# Mutations in an antibody Fv against S-adenosylmethionine decarboxylase proenzyme

Target sequence: MNLDPDMSPESEEFEHLLGLHTIVEYIGAEREVIAHASALEPILLEAVRVCGATYIDHRVNQFVPYGASGVVLIAESHISFHSWPEHCYMAMDLFTCNLSMDASGAVQYVADRIGAERFESRVLKRGF

Starting Fv sequence: VH: EVQLQQSGAELVKPGASVKLSCTASGFSLAFAFMHWVKQRPEQGLEWIGRIYPAINVIKYDPKFQGKATITADTSSNSAYLQLSSLTSEDTAVYYCSRTGAGRILLYWGQGTLVTVSA VL: DIQMTQSPSSLSASLGGKVTITCKASQDIDNRLAWYQHKPGKGPRLLIHYASELHPGIPSRFSGSGSGRDYSFSISNLEPEDIATYYCLQRYDGYTFGGGTKLEIK

Modelled complex:
Amino acid sequence: MNLDPDMSPESEEFEHLLGLHTIVEYIGAEREVIAHASALEPILLEAVRVCGATYIDHRVNQFVPYGASGVVLIAESHISFHSWPEHCYMAMDLFTCNLSMDASGAVQYVADRIGAERFESRVLKRGF
Amino acid sequence: EVQLQQSGAELVKPGASVKLSCTASGFSLAFAFMHWVKQRPEQGLEWIGRIYPAINVIKYDPKFQGKATITADTSSNSAYLQLSSLTSEDTAVYYCSRTGAGRILLYWGQGTLVTVSA
Amino acid sequence: DIQMTQSPSSLSASLGGKVTITCKASQDIDNRLAWYQHKPGKGPRLLIHYASELHPGIPSRFSGSGSGRDYSFSISNLEPEDIATYYCLQRYDGYTFGGGTKLEIK
């Protein structure tokens, strides 16, 4: 059988590539900001507009004594987060079924607004 | 397209107060760290303080405690610096600045000259 | 309270040349240091952050190095637009500027 010489052993193939999932570690964030759902909620809602997603609904929970988690539902799937003010850290993920969506602007926007020293992100392909 | 527009030059008398403004465009000031920086002629830059308006968290350099008052008005997308009991030592250019990621003073206004003269 | 000692306070150099400016912090600041260019009538311009990371859009003839307490900033291939005052800024604990270096080109 003839093998295609252009095949790379490192290439990833999906019969059905269905989504892009951006995973973010926000490191060295300002404790006062990420401690409060009242600050984080508007920031995450604005991130929806920044990435061009379509807002549907959201739920945000304030932890005692501080810290928050939440989910923003978008037509393209979701944004979720969980903050650890005691570690100056916030985890965020953005999942989209719009394969042309560029989440990088929203990721940067959130970093700026929570005063993160840096962030690390990676994009996971989802499908089968 | 982030811009910070500062109010015009001020000529004021010793003992008076002055309030400087910094109006933001291209972003919501409510969810940004907004800073004030002083520059005297022939002298370097000095950090005055910062505000995070959405939760009204304000910090000052100890040298400016009691001299400077930082406020914000989110409806006008503006931050303010009030200087009280003015002396000749307060004659300076005052800058507003917004941080980006890494807590770096990234975006700057054009500066406002305050002249304290009898 | 962190003090920043910047040297020299003024500098004169030729077009196409190279200059180096130093800042020394009163304690270890773990590379939380930025370099700014300041021209009259304008706000300061960020050149370098995190001691050595060139800000996007800044020419590579600007460079920074150092660690701990001791930091350096260099401009190579000096151009007329480099006439300015340069400042370091620590942001490890609070914010403290160095005293500035006024650069003139002969």

The target is the S-adenosylmethionine decarboxylase proenzyme of a Bdellovibrionales bacterium. All structures and changes in binding described here are computed, not measured. Numbering is sequential along each chain; antibody residues are marked VH or VL, and unmarked residues belong to the target.

The site combines a nonpolar helical patch (Val33, Ala39, Pro42 and Ile43) with the acidic residues Glu30, Glu32, Asp112 and Glu117. In the starting design, VH Phe31 lies against Pro42 and Ile43, VH Phe33 and VH Tyr52 meet Val33, VH Ile55 touches Ala39, and VH Phe27 rests on Arg113. Salt bridges join VH Arg50 to Glu30, VH Lys59 to Glu32, VH Arg98 to Asp112, and VH Arg103 to Glu30 and Glu117. VL Arg32 and VL Arg91 also pair with Glu117, while the CDR-H3 backbone hydrogen-bonds to Asp112 and Ala116. Each mutant is made from and compared with the current lead, initially this design.

(1) VH Ile55Glu is predicted to destabilize the complex severely. The CDR-H2 isoleucine sits against Ala39, whereas the glutamate mutant cannot be placed reliably on the target. A likely reason is that an alanine methyl group offers a carboxylate nothing in return for the water it must shed. The starting design remains the current lead.

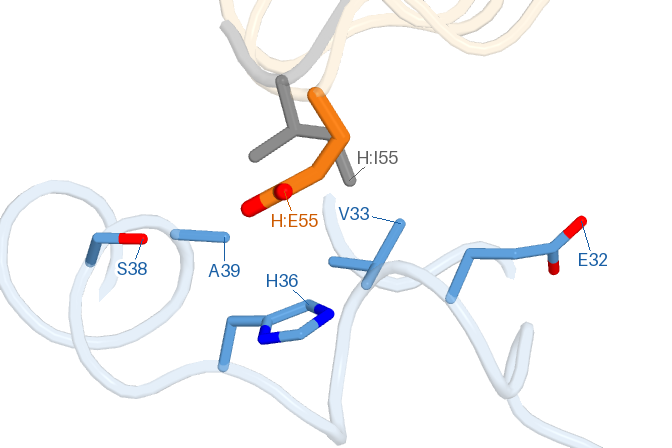
VH Ile55Glu is overlaid on the earlier pose near Val33, His36 and Ala39, with the old side chain gray, the new one orange and target residues blue. These views use one predicted model apiece and draw its polar contacts as dashes; the description keeps to bonds found in a majority of the models.

(2) VH Lys59Trp outperforms the current lead in silico and replaces it. This CDR-H2 position gives up a salt bridge with Glu32, and the indole only grazes Glu30 and Glu32. Such light contacts do not explain the gain, although the result suggests that this particular salt bridge is dispensable.

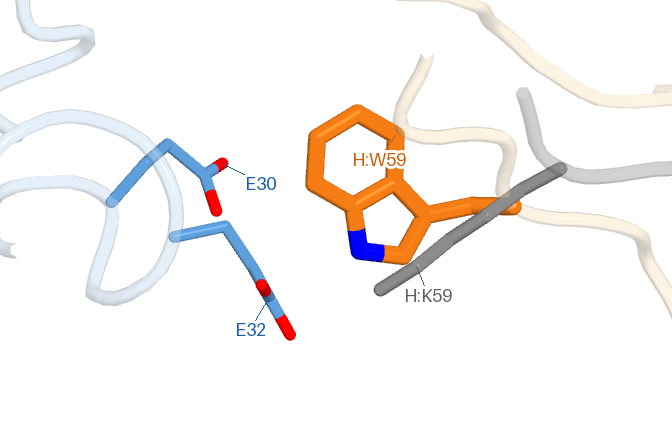
VH Lys59Trp is shown with Glu30 and Glu32.

(3) With VH Ala32Leu, predicted affinity is higher. The CDR-H1 alanine has no persistent contact with the target, while leucine reaches Asp112 and Arg113. Charged residues have nonpolar methylene groups too, and covering these may outweigh the accompanying loss of a contact between VH Phe33 and Ile114. The mutation is carried forward alongside VH Trp59.

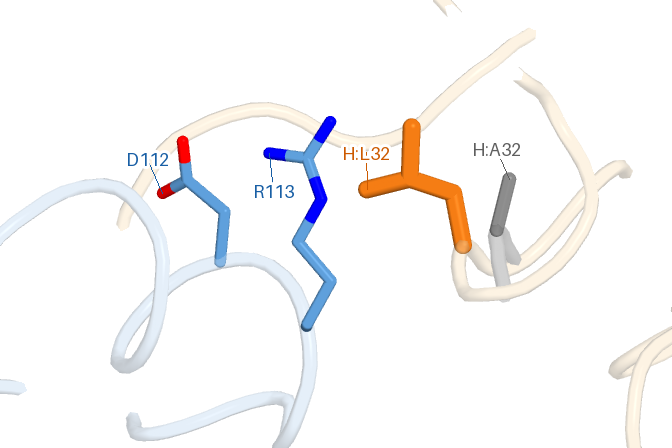
VH Ala32Leu is shown with Asp112 and Arg113.

(4) VH Phe33Leu underperforms in silico by a wide margin and is dropped. In the current lead, this CDR-H1 ring lies against Glu30 and Val33; with leucine, no dependable binding arrangement emerges. Because leucine is also hydrophobic, the size or flat face of the ring probably matters here.

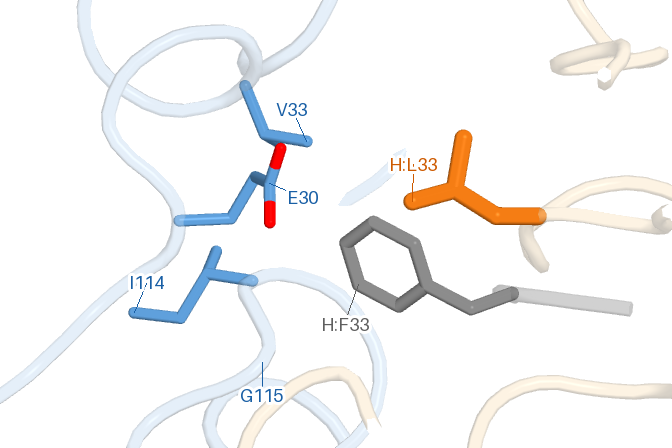
VH Phe33Leu appears beside Glu30, Val33, Ile114 and Gly115.

(5) Predicted affinity is much lower for VH Tyr52Met, which is not kept. The CDR-H2 tyrosine both covers Val33 and hydrogen-bonds to the backbone of Arg113. The mutant's placement is uncertain, so its contacts cannot be read, but a flexible thioether supplies neither a rigid ring nor a hydrogen-bond donor. Either loss could contribute.

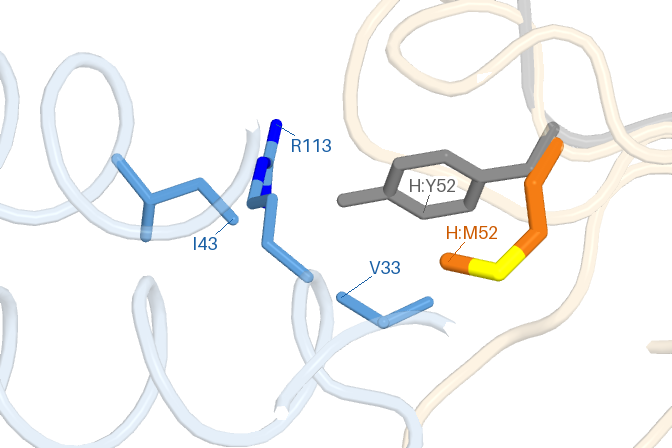
VH Tyr52Met is overlaid on the earlier pose with Val33, Ile43 and Arg113.

(6) VH Val57Asp is predicted to destabilize the complex greatly. Valine in CDR-H2 rests against Glu32, and the aspartate mutant has no well-defined docked position. Placing a carboxylate next to Glu32, on an already acidic surface, plausibly turns a packing contact into charge repulsion. Valine is retained.

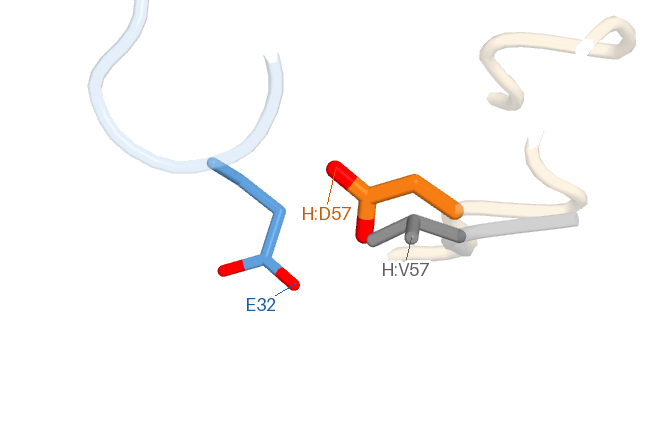
VH Val57Asp is overlaid on the earlier pose beside Glu32.

(7) VH Tyr52Gln strongly underperforms the current lead in silico and is discarded. No trustworthy model of the complex shows what becomes of the contacts with Val33 and the Arg113 backbone. Glutamine can donate a hydrogen bond, but it is shorter than tyrosine and has no ring. Polarity alone therefore seems insufficient at this position.

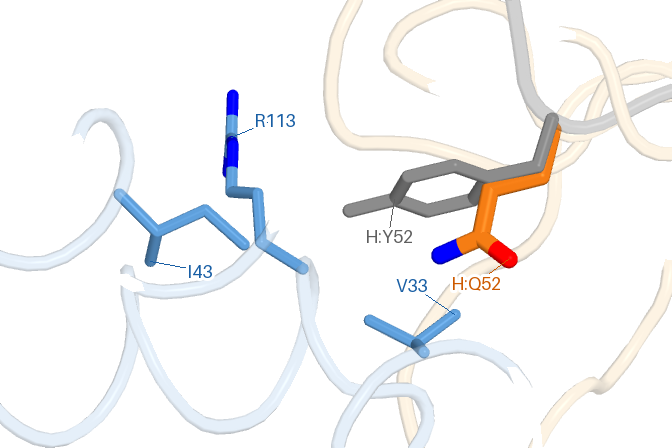
VH Tyr52Gln is superimposed on the earlier pose with Val33, Ile43 and Arg113.

(8) For VH Ile55His, predicted affinity is far lower, and isoleucine stays. The contact with Ala39 gives way to a complex whose geometry is uncertain. Histidine and glutamate differ in shape and charge, but both are more polar than isoleucine, which suggests that this edge of the helical patch prefers an aliphatic side chain.

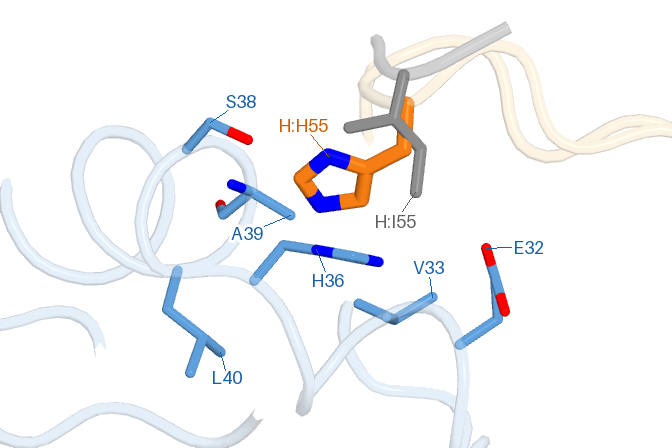
VH Ile55His is overlaid on the earlier pose near Val33, His36, Ser38, Ala39 and Leu40.

(9) VH Phe33Pro is predicted to destabilize the complex markedly and is set aside. The ring that covers Glu30 and Val33 is removed, and the Fv is no longer positioned with confidence. Proline may also distort the CDR-H1 backbone, although the leucine result suggests that losing the ring is costly enough by itself.

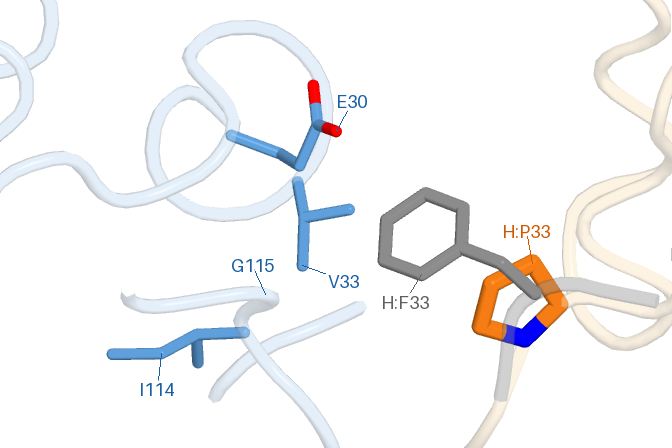
VH Phe33Pro is superimposed on the earlier pose with Glu30, Val33, Ile114 and Gly115.

(10) The double mutant VH Leu32Lys + VH Arg103Asn underperforms heavily in silico, and neither mutation is kept. In the current lead, VH Leu32 lies against Asp112 and Arg113. VH Arg103 in CDR-H3 packs and forms salt bridges with Glu30 and Glu117, and it hydrogen-bonds to the backbones of Gly28 and Gly115. The mutant yields no reliable interface. Asparagine lacks the reach and charge for that network, while lysine brings a positive charge near Arg113, but the two effects cannot be separated.

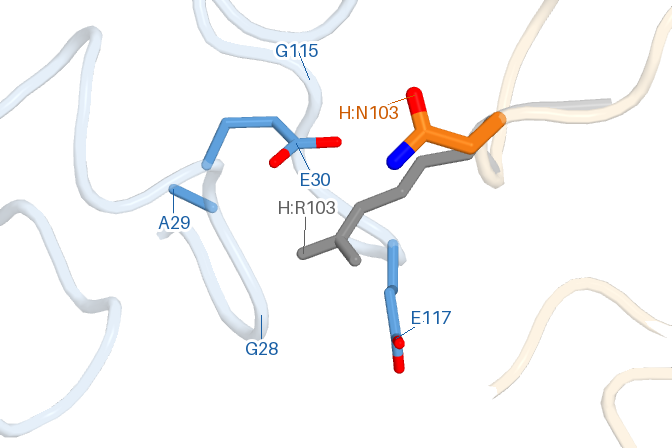
VH Arg103Asn is overlaid on the earlier pose with Gly28, Glu30, Gly115 and Glu117.

(11) With VH Tyr52Phe, predicted affinity is much lower, so tyrosine is retained. Phenylalanine keeps a ring that could cover Val33, yet its binding mode is unresolved. The only group removed is the hydroxyl, which points to the hydrogen bond with the Arg113 backbone. Taken with methionine and glutamine, this suggests a need for a donor held at the distance and angle that the tyrosine ring provides.

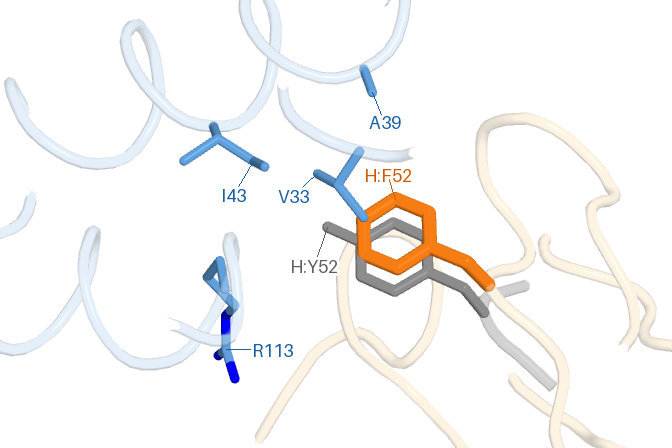
VH Tyr52Phe is shown with Val33, Ala39, Ile43 and Arg113.

(12) VH Arg98Trp is predicted to stabilize the complex and joins the current lead. This CDR-H3 arginine forms a salt bridge with Asp112 in the starting design but by now only brushes it. Tryptophan has no lasting target contact of its own. Instead, VH Phe33 regains Ile114, and VH Ala101 gains packing against Ala111 and a backbone hydrogen bond to Asp112. The benefit may thus be indirect, through a better-seated loop. Removing a positive charge that initially lies close to Arg113 may also help.

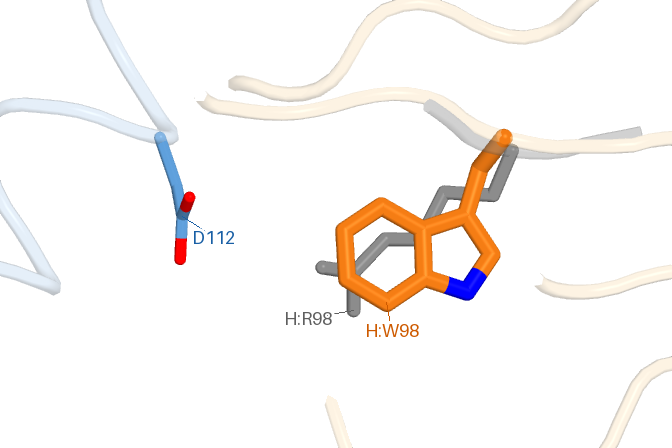
VH Arg98Trp is shown with Asp112.

(13) VH Leu32Gln underperforms sharply in silico, and leucine stays. Both side chains lie against Arg113, but CDR-H3 loses the contact of VH Ala101 with Ala111 and a main-chain hydrogen bond between VH Gly102 and Glu117. A regained contact of VH Ile55 with Ala39 and a salt bridge from VH Arg103 to Glu117 evidently do not compensate. Since leucine fares better than both alanine and glutamine, the position appears to reward nonpolar bulk.

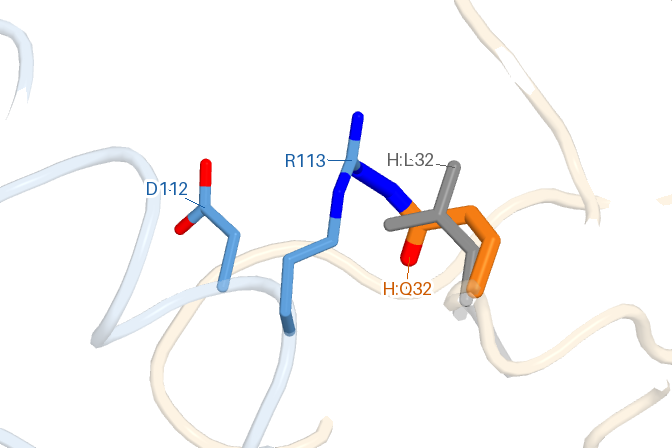
VH Leu32Gln appears beside Asp112 and Arg113.

(14) Predicted affinity is far lower with VH Phe33Ser, leaving the current lead unchanged. Phenylalanine at this stage spans Glu30, Val33, Ile114 and Gly115, whereas the serine mutant has no credible docked structure. A small polar side chain would probably leave that surface uncovered. Leucine, proline and serine together argue for a large aromatic group.

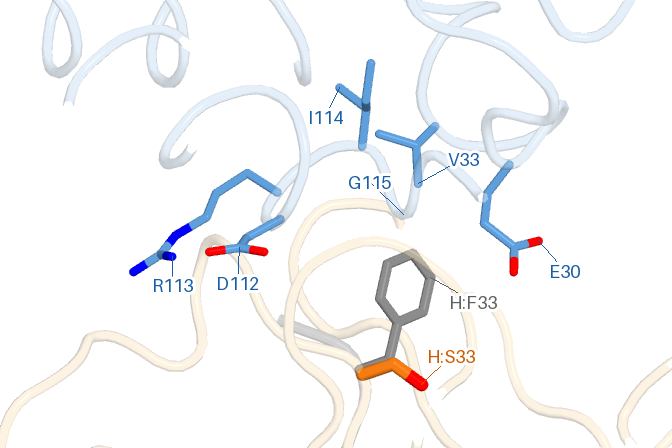
VH Phe33Ser is overlaid on the earlier pose near Glu30, Val33, Ile114 and Gly115.

(15) VH Ala101Pro is predicted to destabilize the complex substantially and is not adopted. Alanine fits against Ala111 and hydrogen-bonds through its backbone to Asp112, while proline merely skims Gln108 and Asp112. Neighboring VH Gly102 loses its main-chain hydrogen bonds with Ala116 and Glu117, and VL Arg91 loses its packing against Glu117, although VH Arg103 gains a salt bridge there. Proline has no amide hydrogen and restricts the backbone, so it probably pulls the loop out of register with the target.

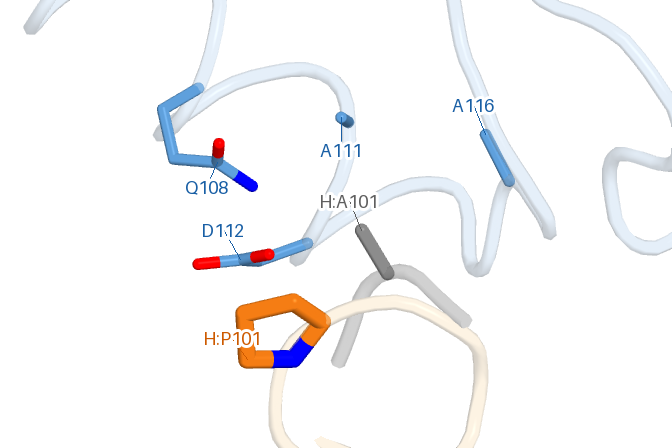
VH Ala101Pro is shown with Gln108, Ala111, Asp112 and Ala116.

(16) VH Ser28Leu + VH Arg50Val greatly underperforms in silico, and both mutations are dropped. The CDR-H1 serine has only a glancing contact with Arg113, while the CDR-H2 arginine forms a salt bridge with Glu30. Neither replacement engages the target consistently, and VL Arg91 no longer packs against Glu117. The lost salt bridge is a plausible contributor, but neither mutation is tested alone.

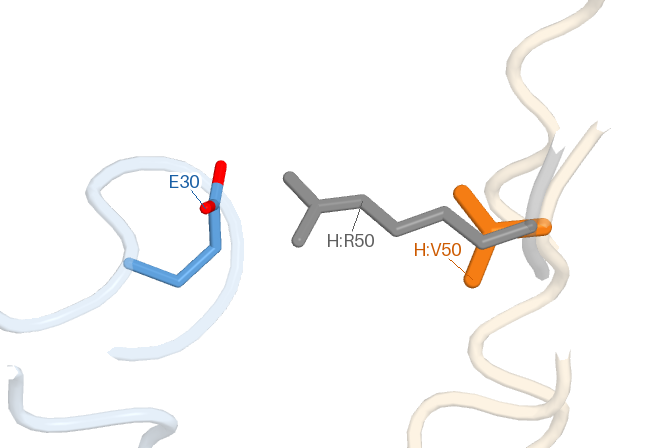
VH Arg50Val is shown with Glu30.

(17) For VH Trp59Lys + VH Leu105Phe, predicted affinity is higher, and both mutations are adopted. VH Trp59 by now rests against Glu32, and the restored lysine holds no stable target contact. Neither leucine nor phenylalanine at VH position 105, in CDR-H3, has one either. Elsewhere, VH Arg103 gains packing and a salt bridge with Glu117, while VH Phe33 loses Ile114 and Gly115. An indirect adjustment of CDR-H3 is possible, but the contacts do not clearly explain the gain, and it cannot be assigned to either mutation.

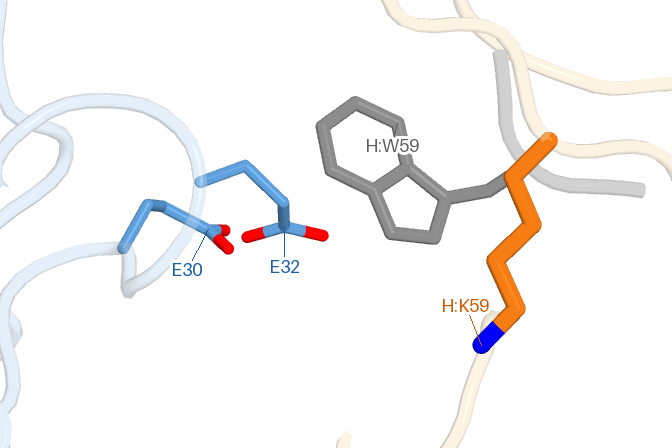
VH Trp59Lys is shown with Glu30 and Glu32.

The best design overall is mutant 17: VH: EVQLQQSGAELVKPGASVKLSCTASGFSLAFLFMHWVKQRPEQGLEWIGRIYPAINVIKYDPKFQGKATITADTSSNSAYLQLSSLTSEDTAVYYCSWTGAGRIFLYWGQGTLVTVSA VL: DIQMTQSPSSLSASLGGKVTITCKASQDIDNRLAWYQHKPGKGPRLLIHYASELHPGIPSRFSGSGSGRDYSFSISNLEPEDIATYYCLQRYDGYTFGGGTKLEIK

It differs from the start by VH Ala32Leu + VH Arg98Trp + VH Leu105Phe, with VH position 59 back at lysine and VL unchanged. Its predicted affinity is much higher than that of the starting design, and its interface is modelled with confidence.

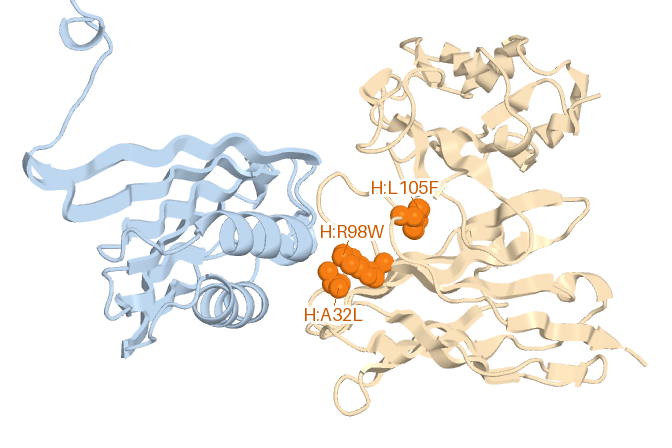
The final complex is shown with the target pale blue, the Fv pale orange and the side chains that differ from the start as orange spheres.

The predictions favor a binder that covers the helical patch with aromatic side chains. The clearest preferences are phenylalanine at VH 33, against Glu30 and Val33, and tyrosine at VH 52, whose hydroxyl appears necessary for the bond to the Arg113 backbone. Leucine suits VH 32, beside Asp112 and Arg113. Aliphatic residues are also preferred at VH 55 and VH 57, although the contact of VH Ile55 with Ala39 does not persist in the final model. In CDR-H3, small VH Ala101 and VH Gly102 allow backbone hydrogen bonds to Asp112 and Ala116, and tryptophan at VH 98 seems to help indirectly.

Around this core, the favored design meets Glu30, Glu32 and Glu117 with arginines. The evidence for these is less direct: VH Arg50 and VH Arg103 are changed only in double mutants, and VL Arg32 and VL Arg91, like VH Phe31 on Pro42 and Ile43, are never varied. Positive charge is not favored everywhere, as the tryptophan mutations at VH 59 and VH 98 show. The predictions disfavor acidic residues at VH 55 or VH 57, polar replacements at VH 32 or VH 55, proline at VH 101, and even conservative changes that remove the ring of VH Phe33 or the hydroxyl of VH Tyr52.